Substitutions in an antibody Fv designed against uclacyanin-3

The starting design was an antibody Fv set against the phytocyanin domain of Arabidopsis thaliana uclacyanin-3, covering a cluster of loops and a neighbouring strand.

Target: ATFKVGDISGWTSNLDYTVWLTGKTFRVGDTLEFVYGLSHSVSVVDKAGYDNCDSSGATQNFADGDTKIDLTTVGTMHFLCPTFGHCKNGMKLAVPVLA

Starting design: VH: EVQLVESGGGLVQPGGSLRLSCAASGFTFIDAFMNWVRQAPGKGLEWVGEIAGKSNGYTTHYAESVKGRFTISRDDSKNSLYLQMNSLKTEDTAVYYCAREVDYDDDDDDDDYGFEPWGQGTTVTVSS VL: DIVMTQTPLSLSVTPGQPASISCKSSQSYFEYILSLNLNWVLQKPGQSPQRLIYELSNRASGVPDRFSGSGSGTDFTLKISRVEAEDVGVYYCMQMFKKITFGQGTKLEIK

Here is the predicted structure of the unmutated complex.
Amino acid sequence: ATFKVGDISGWTSNLDYTVWLTGKTFRVGDTLEFVYGLSHSVSVVDKAGYDNCDSSGATQNFADGDTKIDLTTVGTMHFLCPTFGHCKNGMKLAVPVLA
Amino acid sequence: EVQLVESGGGLVQPGGSLRLSCAASGFTFIDAFMNWVRQAPGKGLEWVGEIAGKSNGYTTHYAESVKGRFTISRDDSKNSLYLQMNSLKTEDTAVYYCAREVDYDDDDDDDDYGFEPWGQGTTVTVSS
Amino acid sequence: DIVMTQTPLSLSVTPGQPASISCKSSQSYFEYILSLNLNWVLQKPGQSPQRLIYELSNRASGVPDRFSGSGSGTDFTLKISRVEAEDVGVYYCMQMFKKITFGQGTKLEIK
Repeated sequence: ATFKVGDISGWTSNLDYTVWLTGKTFRVGDTLEFVYGLSHSVSVVDKAGYDNCDSSGATQNFADGDTKIDLTTVGTMHFLCPTFGHCKNGMKLAVPVLA
Repeated sequence: EVQLVESGGGLVQPGGSLRLSCAASGFTFIDAFMNWVRQAPGKGLEWVGEIAGKSNGYTTHYAESVKGRFTISRDDSKNSLYLQMNSLKTEDTAVYYCAREVDYDDDDDDDDYGFEPWGQGTTVTVSS
Repeated sequence: DIVMTQTPLSLSVTPGQPASISCKSSQSYFEYILSLNLNWVLQKPGQSPQRLIYELSNRASGVPDRFSGSGSGTDFTLKISRVEAEDVGVYYCMQMFKKITFGQGTKLEIK
């Protein structure tokens, strides 16, 4: 299945993504879609990067405004927006992925 | 206190090249998204392009009208933004502004989005 | 590309009277994200552009509360409840989704 991160609100600094995660189950083969304006981007980080809002060690970076990321590995994937202040104010996402 | 100052404008013939600079002060430049916007004489505003900050990977985006001819770059050590313009056409005649794209969500300040500040502009004239 | 269409292109207003400027987006997909990225910019005569409204309805610092922005879907509006002489200039809507585009501008003059 494809999950639109934030649903109709998309990937923005104005939403609490812990609320969006509630009641959702993510499995290998699912896809996350991030839709956002030019002032945002998507960084795929490890847990330390997620906890510290630090994208310097990001394994992937996207800025195309409509980013689709396939969930291919069991475990938790971590995402954040590196734009100043955004991650610290909640623009980050930790997605547990099941088999 | 936040200032942007453009320079490098002038008269150039069609097919020529010109490099514009934008000197920034009063803010943390390395994290800022920076933009070029132009205004032809008697016309409205037209976005030229954008370059992201270091944390966003310095990605660039361009208006279709300039793609392939213009290149945006930056030097964070000098707090400077650049626009390299090649293969200039008469329709590129305009005042060129740099603008900081603001999208801060700081706990200590109000949210602040959009283009602020804008520089005073530098004039490019492309004519025979 | 998303085209932003402003109406009217020119507006002449008696001081103290209200003014309303419309901006319509050609893009109907992603309407909610468009509204989160919709801005208004004012260029006063002989000056550089300045930020007026951001994220649809938020006034920039120093902007009087007689200015208000609103909209939904693809239709956006800037209103000035009581026009003053200092409000003359050209008003642009600006969208910041994927690429940045401006409306054509609306010139506001005092009658």

Nothing was measured in a lab, so every structure and outcome here is a computed prediction. Numbering is sequential along each chain. Binder residues are marked HC (heavy chain) or LC (light chain), and unmarked residues are the target's.

Target Leu38 sat among HC Glu50, HC His61 and LC Ile100, with its backbone hydrogen bonded to that of LC Met96. HC Phe33 and HC Glu101 met Ser39, while CDR-H2 reached Ser41, Ala63, Pro82 and Thr83. LC Phe30 and LC Phe97 covered the strand at Val35, and LC Tyr32 lay against Ile8 and Ser9.

In trial 1, bearing HC D31N/D105F/D110G, the binder was predicted to bind more strongly. In CDR-H1, HC Asn31 settled against Phe84, which the aspartate had only grazed. In CDR-H3, HC Phe105 made firmer contact with Asn89, while HC position 110 had no stable partner before or after. Shedding negative charge near an uncharged loop plausibly helped, though no single substitution could be credited. This became the current lead.

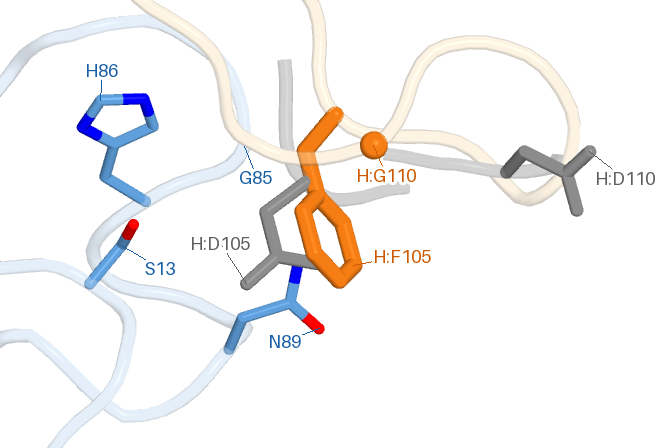
HC D105F/D110G with target Ser13, Gly85, His86 and Asn89, showing old side chains in gray, new ones in orange and target residues in blue. The close-ups each come from a single predicted structure, whose polar contacts are dashed; the text goes by what most predictions agree on, which may be fewer bonds.

Trial 2 was LC F30H/K99G: no predicted change in binding. In CDR-L1, LC His30 kept a ring against Val35 and added a hydrogen bond to Lys4, while LC position 99 stayed at the fringe of Leu38. The backbone bond from LC Met96 to Leu38 was lost, perhaps offsetting the gain. Neither substitution was kept.

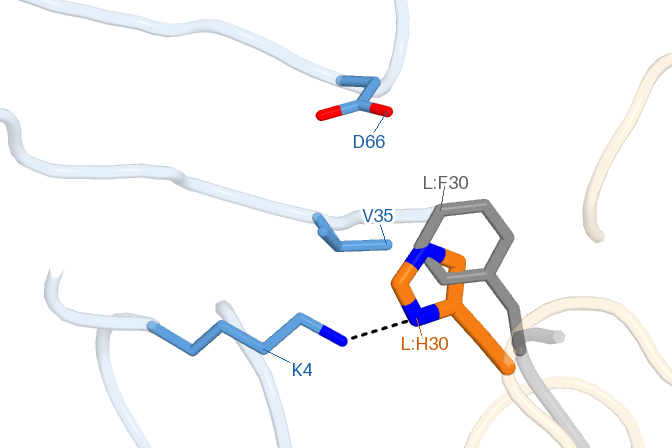
LC F30H with target Lys4, Val35 and Asp66.

In trial 3, HC F105Q/Y113H was predicted to preserve the current lead's affinity. HC Gln105 gave up the ring's contact with Asn89 and only brushed Phe84 and Gly85. However, HC His113 hydrogen bonded to Ser39, which the tyrosine had hardly reached, and HC Tyr104 bonded to His86 and Asn89. CDR-H3 seemed to trade packing for polar contacts, and the lead stood.

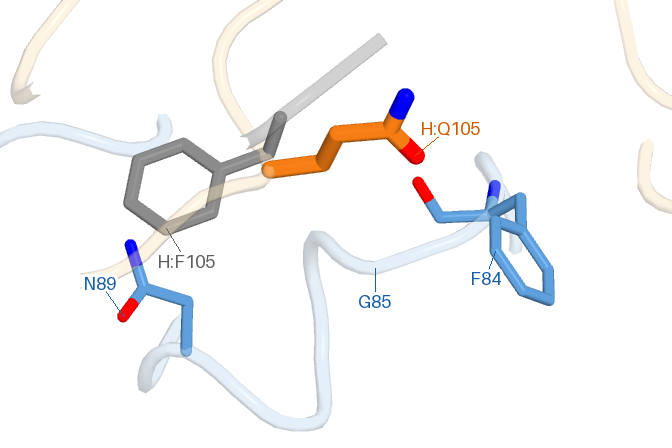
HC F105Q with target Phe84, Gly85 and Asn89.

In trial 4, LC I33F likely made the modelled binding neither tighter nor looser. The larger CDR-L1 side chain shifted from Val35 to Tyr36 and Gly37, while LC Tyr32 lost Ile8 and LC Met96 lost its bond to Leu38. The extra bulk apparently just redistributed contact, and it was not retained.

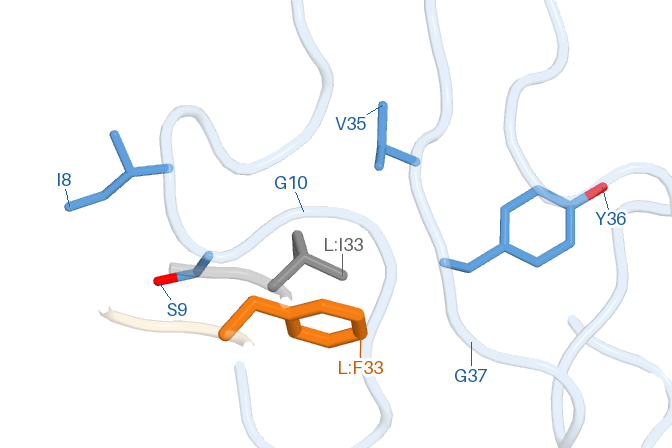
LC I33F with target Ile8, Val35, Tyr36 and Gly37.

With HC F33Y/D103Q in trial 5, the binder was predicted to bind less strongly. HC Tyr33 in CDR-H1 rested on Ser39 as the phenylalanine had. HC Asp103 in CDR-H3 had held His86 through side-chain and backbone hydrogen bonds, whereas glutamine lay against Ser39 and Thr83 instead. Losing those bonds was a plausible cost, although the added hydroxyl could also have contributed. Both were discarded.

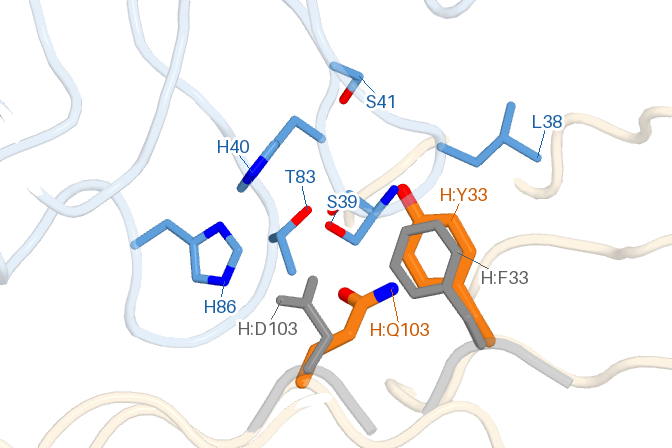
HC F33Y/D103Q with target Ser39, Thr83 and His86.

Trial 6 combined HC E50M/D111S with LC Y32V: no change in computed binding. In CDR-H2, HC Met50 made less contact with Leu38 than glutamate had, while HC Ser111 in CDR-H3 found a hydrogen bond to Asn14 that aspartate had lacked. LC Val32 still covered Ile8 and Ser9, suggesting that this contact did not require a ring. The current lead was unchanged.

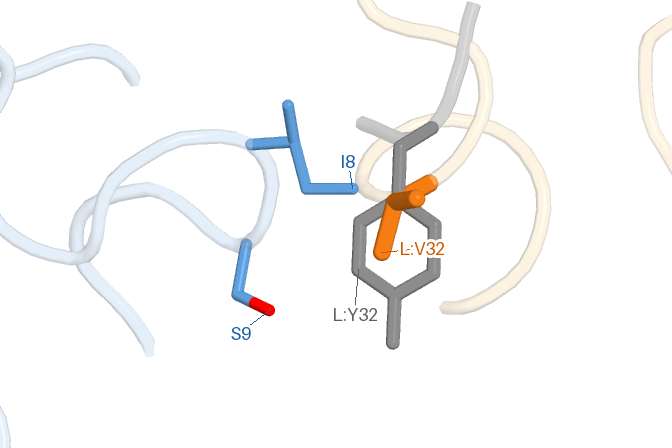
LC Y32V with target Ile8 and Ser9.

In trial 7, HC S55D with LC I33V was expected to leave affinity about level with the current lead. HC Asp55 in CDR-H2 leaned more firmly on Pro82 than serine had, and LC Val33 kept Val35 while adding Tyr36. A smaller branched hydrophobe seemed to suit the strand equally well, but neither change went forward.

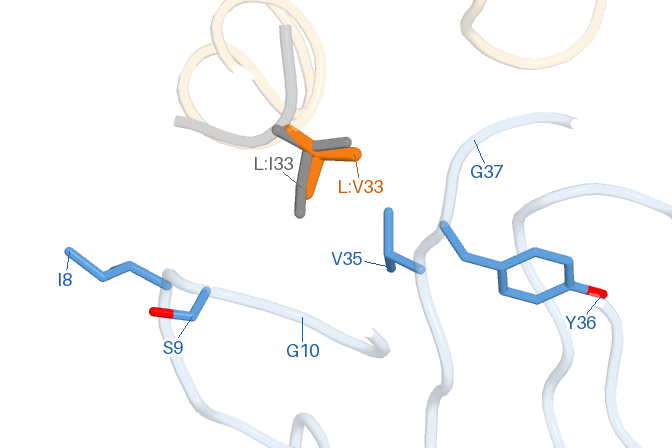
LC I33V with target Ile8, Val35, Tyr36 and Gly37.

In trial 8, HC E50L/S55M likely made the binder neither tighter nor looser in the model. HC Leu50 took over the glutamate's contact with Leu38. HC Met55 lay against Pro82, and its backbone hydrogen bonded to target Ser55, both previously marginal contacts. Nearby heavy-chain contacts with Thr83 and Ala63 fell away, which may have cancelled any benefit. The lead stayed.

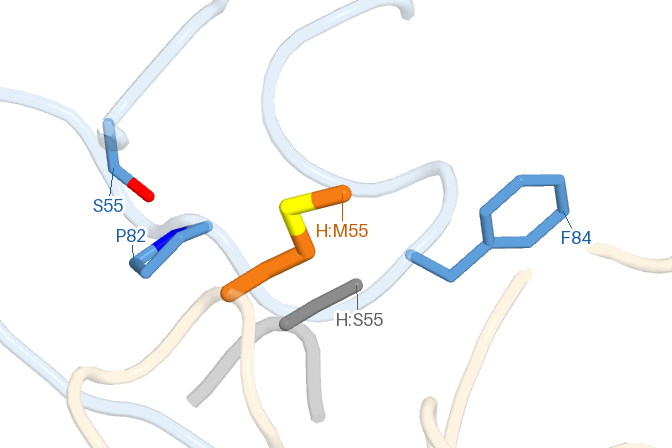
HC S55M with target Ser55, Pro82 and Phe84.

Carrying HC N31D/F105D in trial 9, the binder was predicted to hold the target less strongly. HC Asp31 still met Phe84, and HC Asp105 replaced the ring's packing against Asn89 with a backbone hydrogen bond. Because this restored two starting aspartates while leaving HC Gly110, at least one of the two positions evidently mattered, perhaps because partly burying a carboxylate is costly. The reversal was dropped.

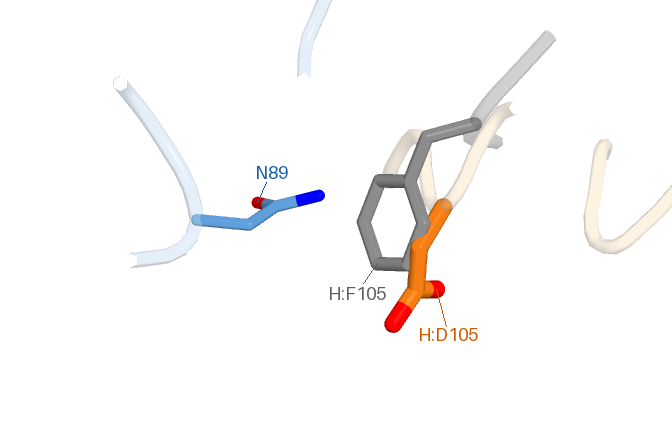
HC F105D with target Asn89.

Trial 10 was HC S55D/F105Y/Y113G: about the same predicted binding. HC Asp55 again rested on Pro82, and the ring at HC position 105 moved from Asn89 to Phe84. Glycine removed the faint contacts of HC Tyr113 with Ser13, Ser39 and His40, so that side chain looked dispensable in this combination. None of these was adopted.

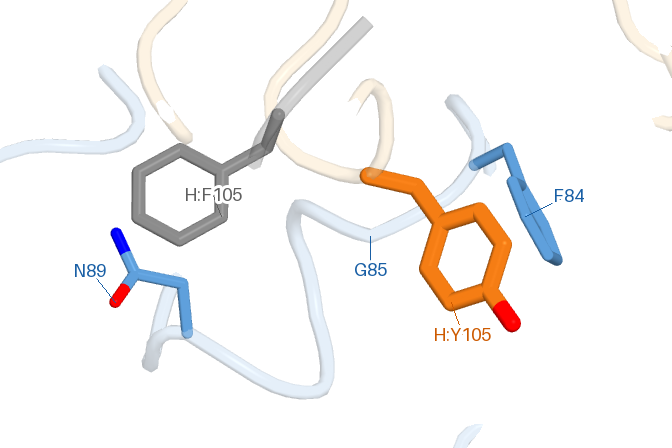
HC F105Y with target Phe84, Gly85 and Asn89.

In trial 11, HC D111H was predicted to enhance affinity over the current lead. The aspartate had no lasting target contact, and histidine only skimmed Ser13, so the contacts did not explain the gain. Less charge repulsion within the acidic CDR-H3 was one possibility, but serine here had brought no gain alongside other changes in trial 6. The histidine variant became the current lead.

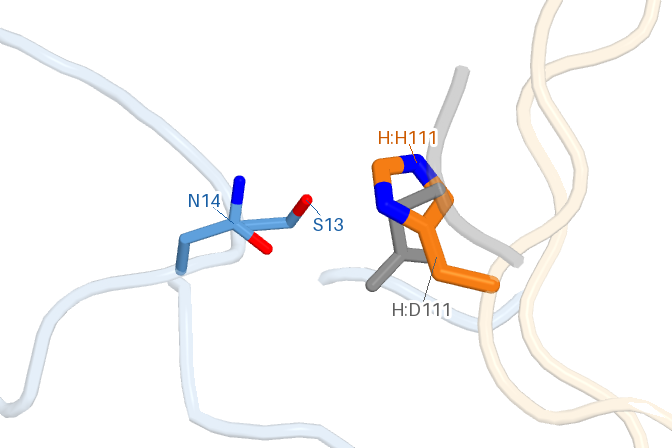
HC D111H with target Ser13 and Asn14.

In trial 12, LC F30K probably made the modelled binding looser, though with some doubt. Lysine still lay along Val35, but it put a positive charge near Lys4, and LC Ile33 lost its own contact with Val35. Repulsion would fit the earlier tolerance of histidine, which is mostly neutral. LC Phe30 stayed in the lead.

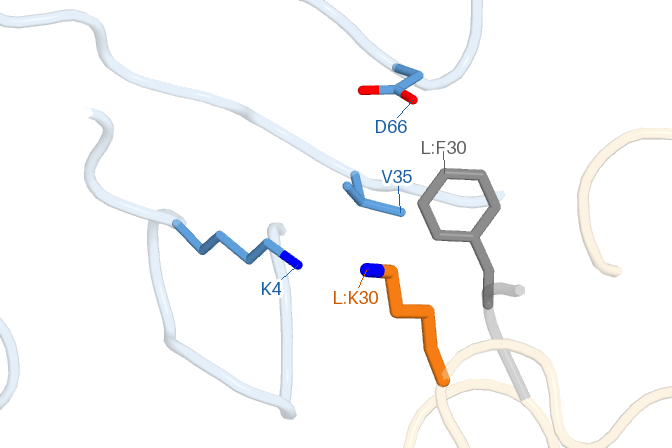
LC F30K with target Lys4, Val35 and Asp66.

Bearing HC F33Y/F105S and LC K99V in trial 13, the binder was predicted to bind far less strongly. In the current lead, HC Phe105 spanned Ser13, Gly85, His86 and Asn89, and the small serine held none of them. HC Asp103 also lost its backbone bond to His86. HC Tyr33 kept Ser39, and LC Val99 remained as peripheral to Leu38 as lysine had been. The missing ring was the most visible explanation, though HC F33Y had now appeared in two setbacks. The set was rejected.

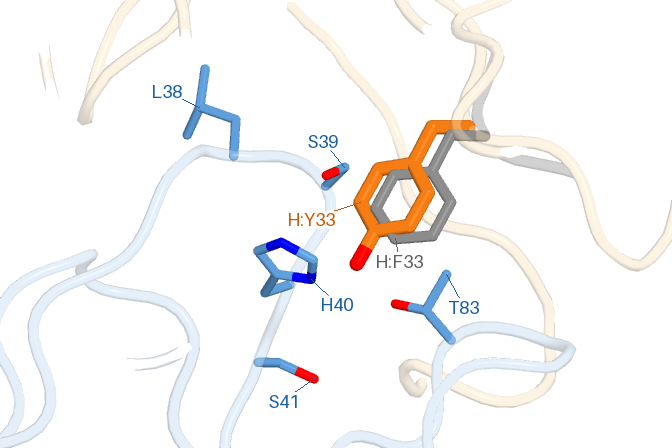
HC F33Y with target Leu38, Ser39 and Thr83.

Trial 14 paired HC A52K with LC F30H: a better binder by prediction. In CDR-H2, HC Ala52 had made no stable contact, whereas the long lysine hydrogen bonded to the backbone of Leu38. LC His30 preserved the phenylalanine's contact with Val35 and added a hydrogen bond to Asp66. The level result with histidine in trial 2 hinted at a role for the lysine, but neither was tested alone. Both entered the current lead.

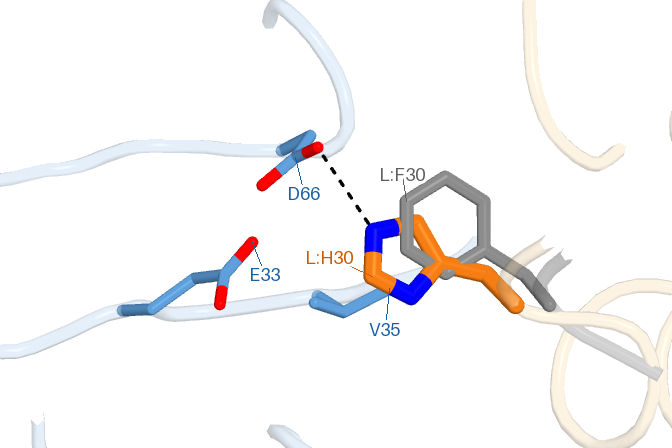
LC F30H with target Glu33, Val35 and Asp66.

In trial 15, HC S55D/Y104P with LC K99G was predicted to reduce affinity. HC Ser55 had been bonding to the backbone of Pro82, and aspartate exchanged that for a bond from its own backbone to target Ser55. Proline removed the contact of HC Tyr104 with Phe84, and neighbouring HC Asp103 lost its bonds to Ser39 and His86. LC position 99 remained marginal. Since the other substitutions had been tolerated in earlier combinations, the rigid proline was the likeliest cause. The lead was kept.

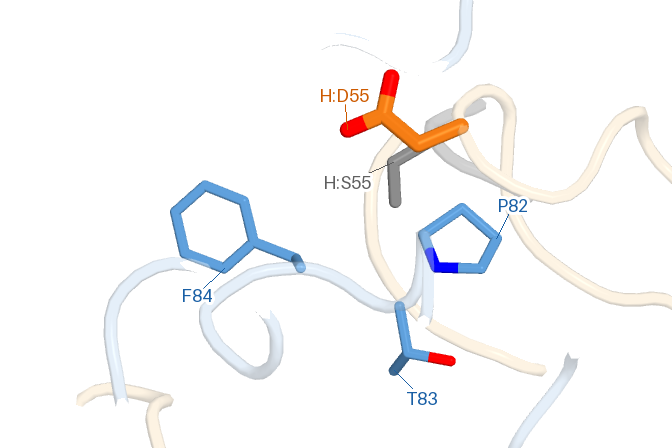
HC S55D with target Pro82, Thr83 and Phe84.

In trial 16, HC H111D with LC L56G likely made for a looser binder in the model. Aspartate lost the histidine's light touch on Ser13, and LC position 56 in CDR-L2 had no stable target contact either way. Elsewhere, HC Glu50 let go of Leu38 and HC Asp103 of Ser39, suggesting an indirect effect. The result agreed with trial 11, although the glycine may have shared responsibility. Neither was carried forward.

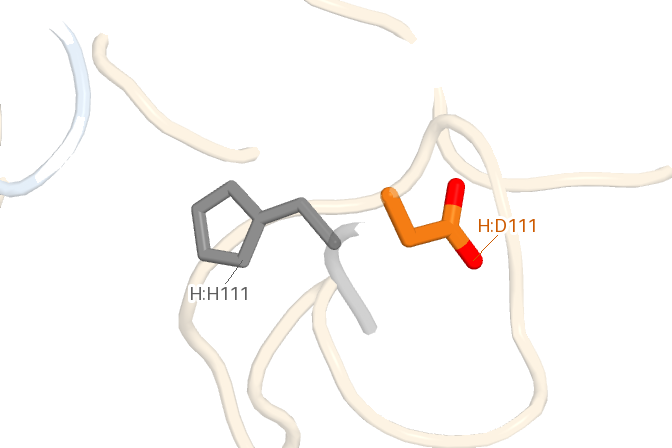
HC H111D, with the old binder laid onto the new pose and no target residue close enough to draw.

The best design overall came from trial 14 and carried HC D31N/A52K/D105F/D110G/D111H with LC F30H. It was predicted to bind far better than the start, with moderate confidence in the modelled interface.

Final design: VH: EVQLVESGGGLVQPGGSLRLSCAASGFTFINAFMNWVRQAPGKGLEWVGEIKGKSNGYTTHYAESVKGRFTISRDDSKNSLYLQMNSLKTEDTAVYYCAREVDYFDDDDGHDYGFEPWGQGTTVTVSS VL: DIVMTQTPLSLSVTPGQPASISCKSSQSYHEYILSLNLNWVLQKPGQSPQRLIYELSNRASGVPDRFSGSGSGTDFTLKISRVEAEDVGVYYCMQMFKKITFGQGTKLEIK

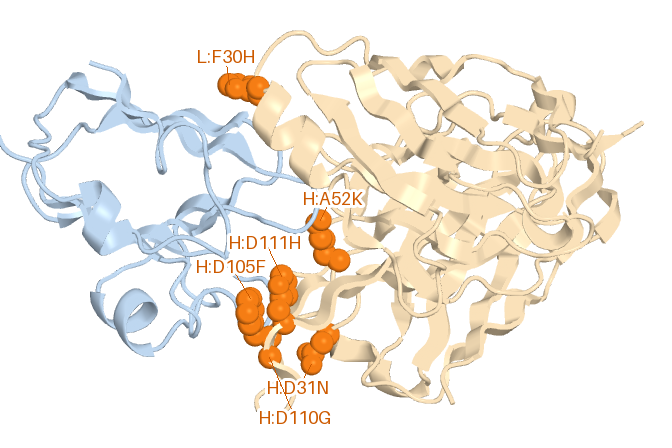
The final complex, with the target in pale blue, the binder in pale orange and side chains that differ from the start as orange spheres.

The predictions favored a binder that surrounded Leu38 with HC Glu50, HC His61 and LC Ile100, and hydrogen bonded its backbone through HC Lys52, LC Met96 and LC Phe97. Along the loop from Phe84 to Asn89, they favored neutral HC Asn31, aromatic rings at HC positions 104 and 105, and HC Asp103 bridging Ser39 and His86. At Val35 they suited a hydrophobic LC residue 33 and a ring at LC position 30, where histidine could also reach Asp66. Histidine was preferred to aspartate at HC position 111, for reasons the contacts left open.

The changes to avoid, mostly inferred from combined substitutions, were aspartate or serine at HC position 105, proline at HC 104, glutamine at HC 103, possibly tyrosine at HC 33, and probably a lysine at LC 30 beside target Lys4.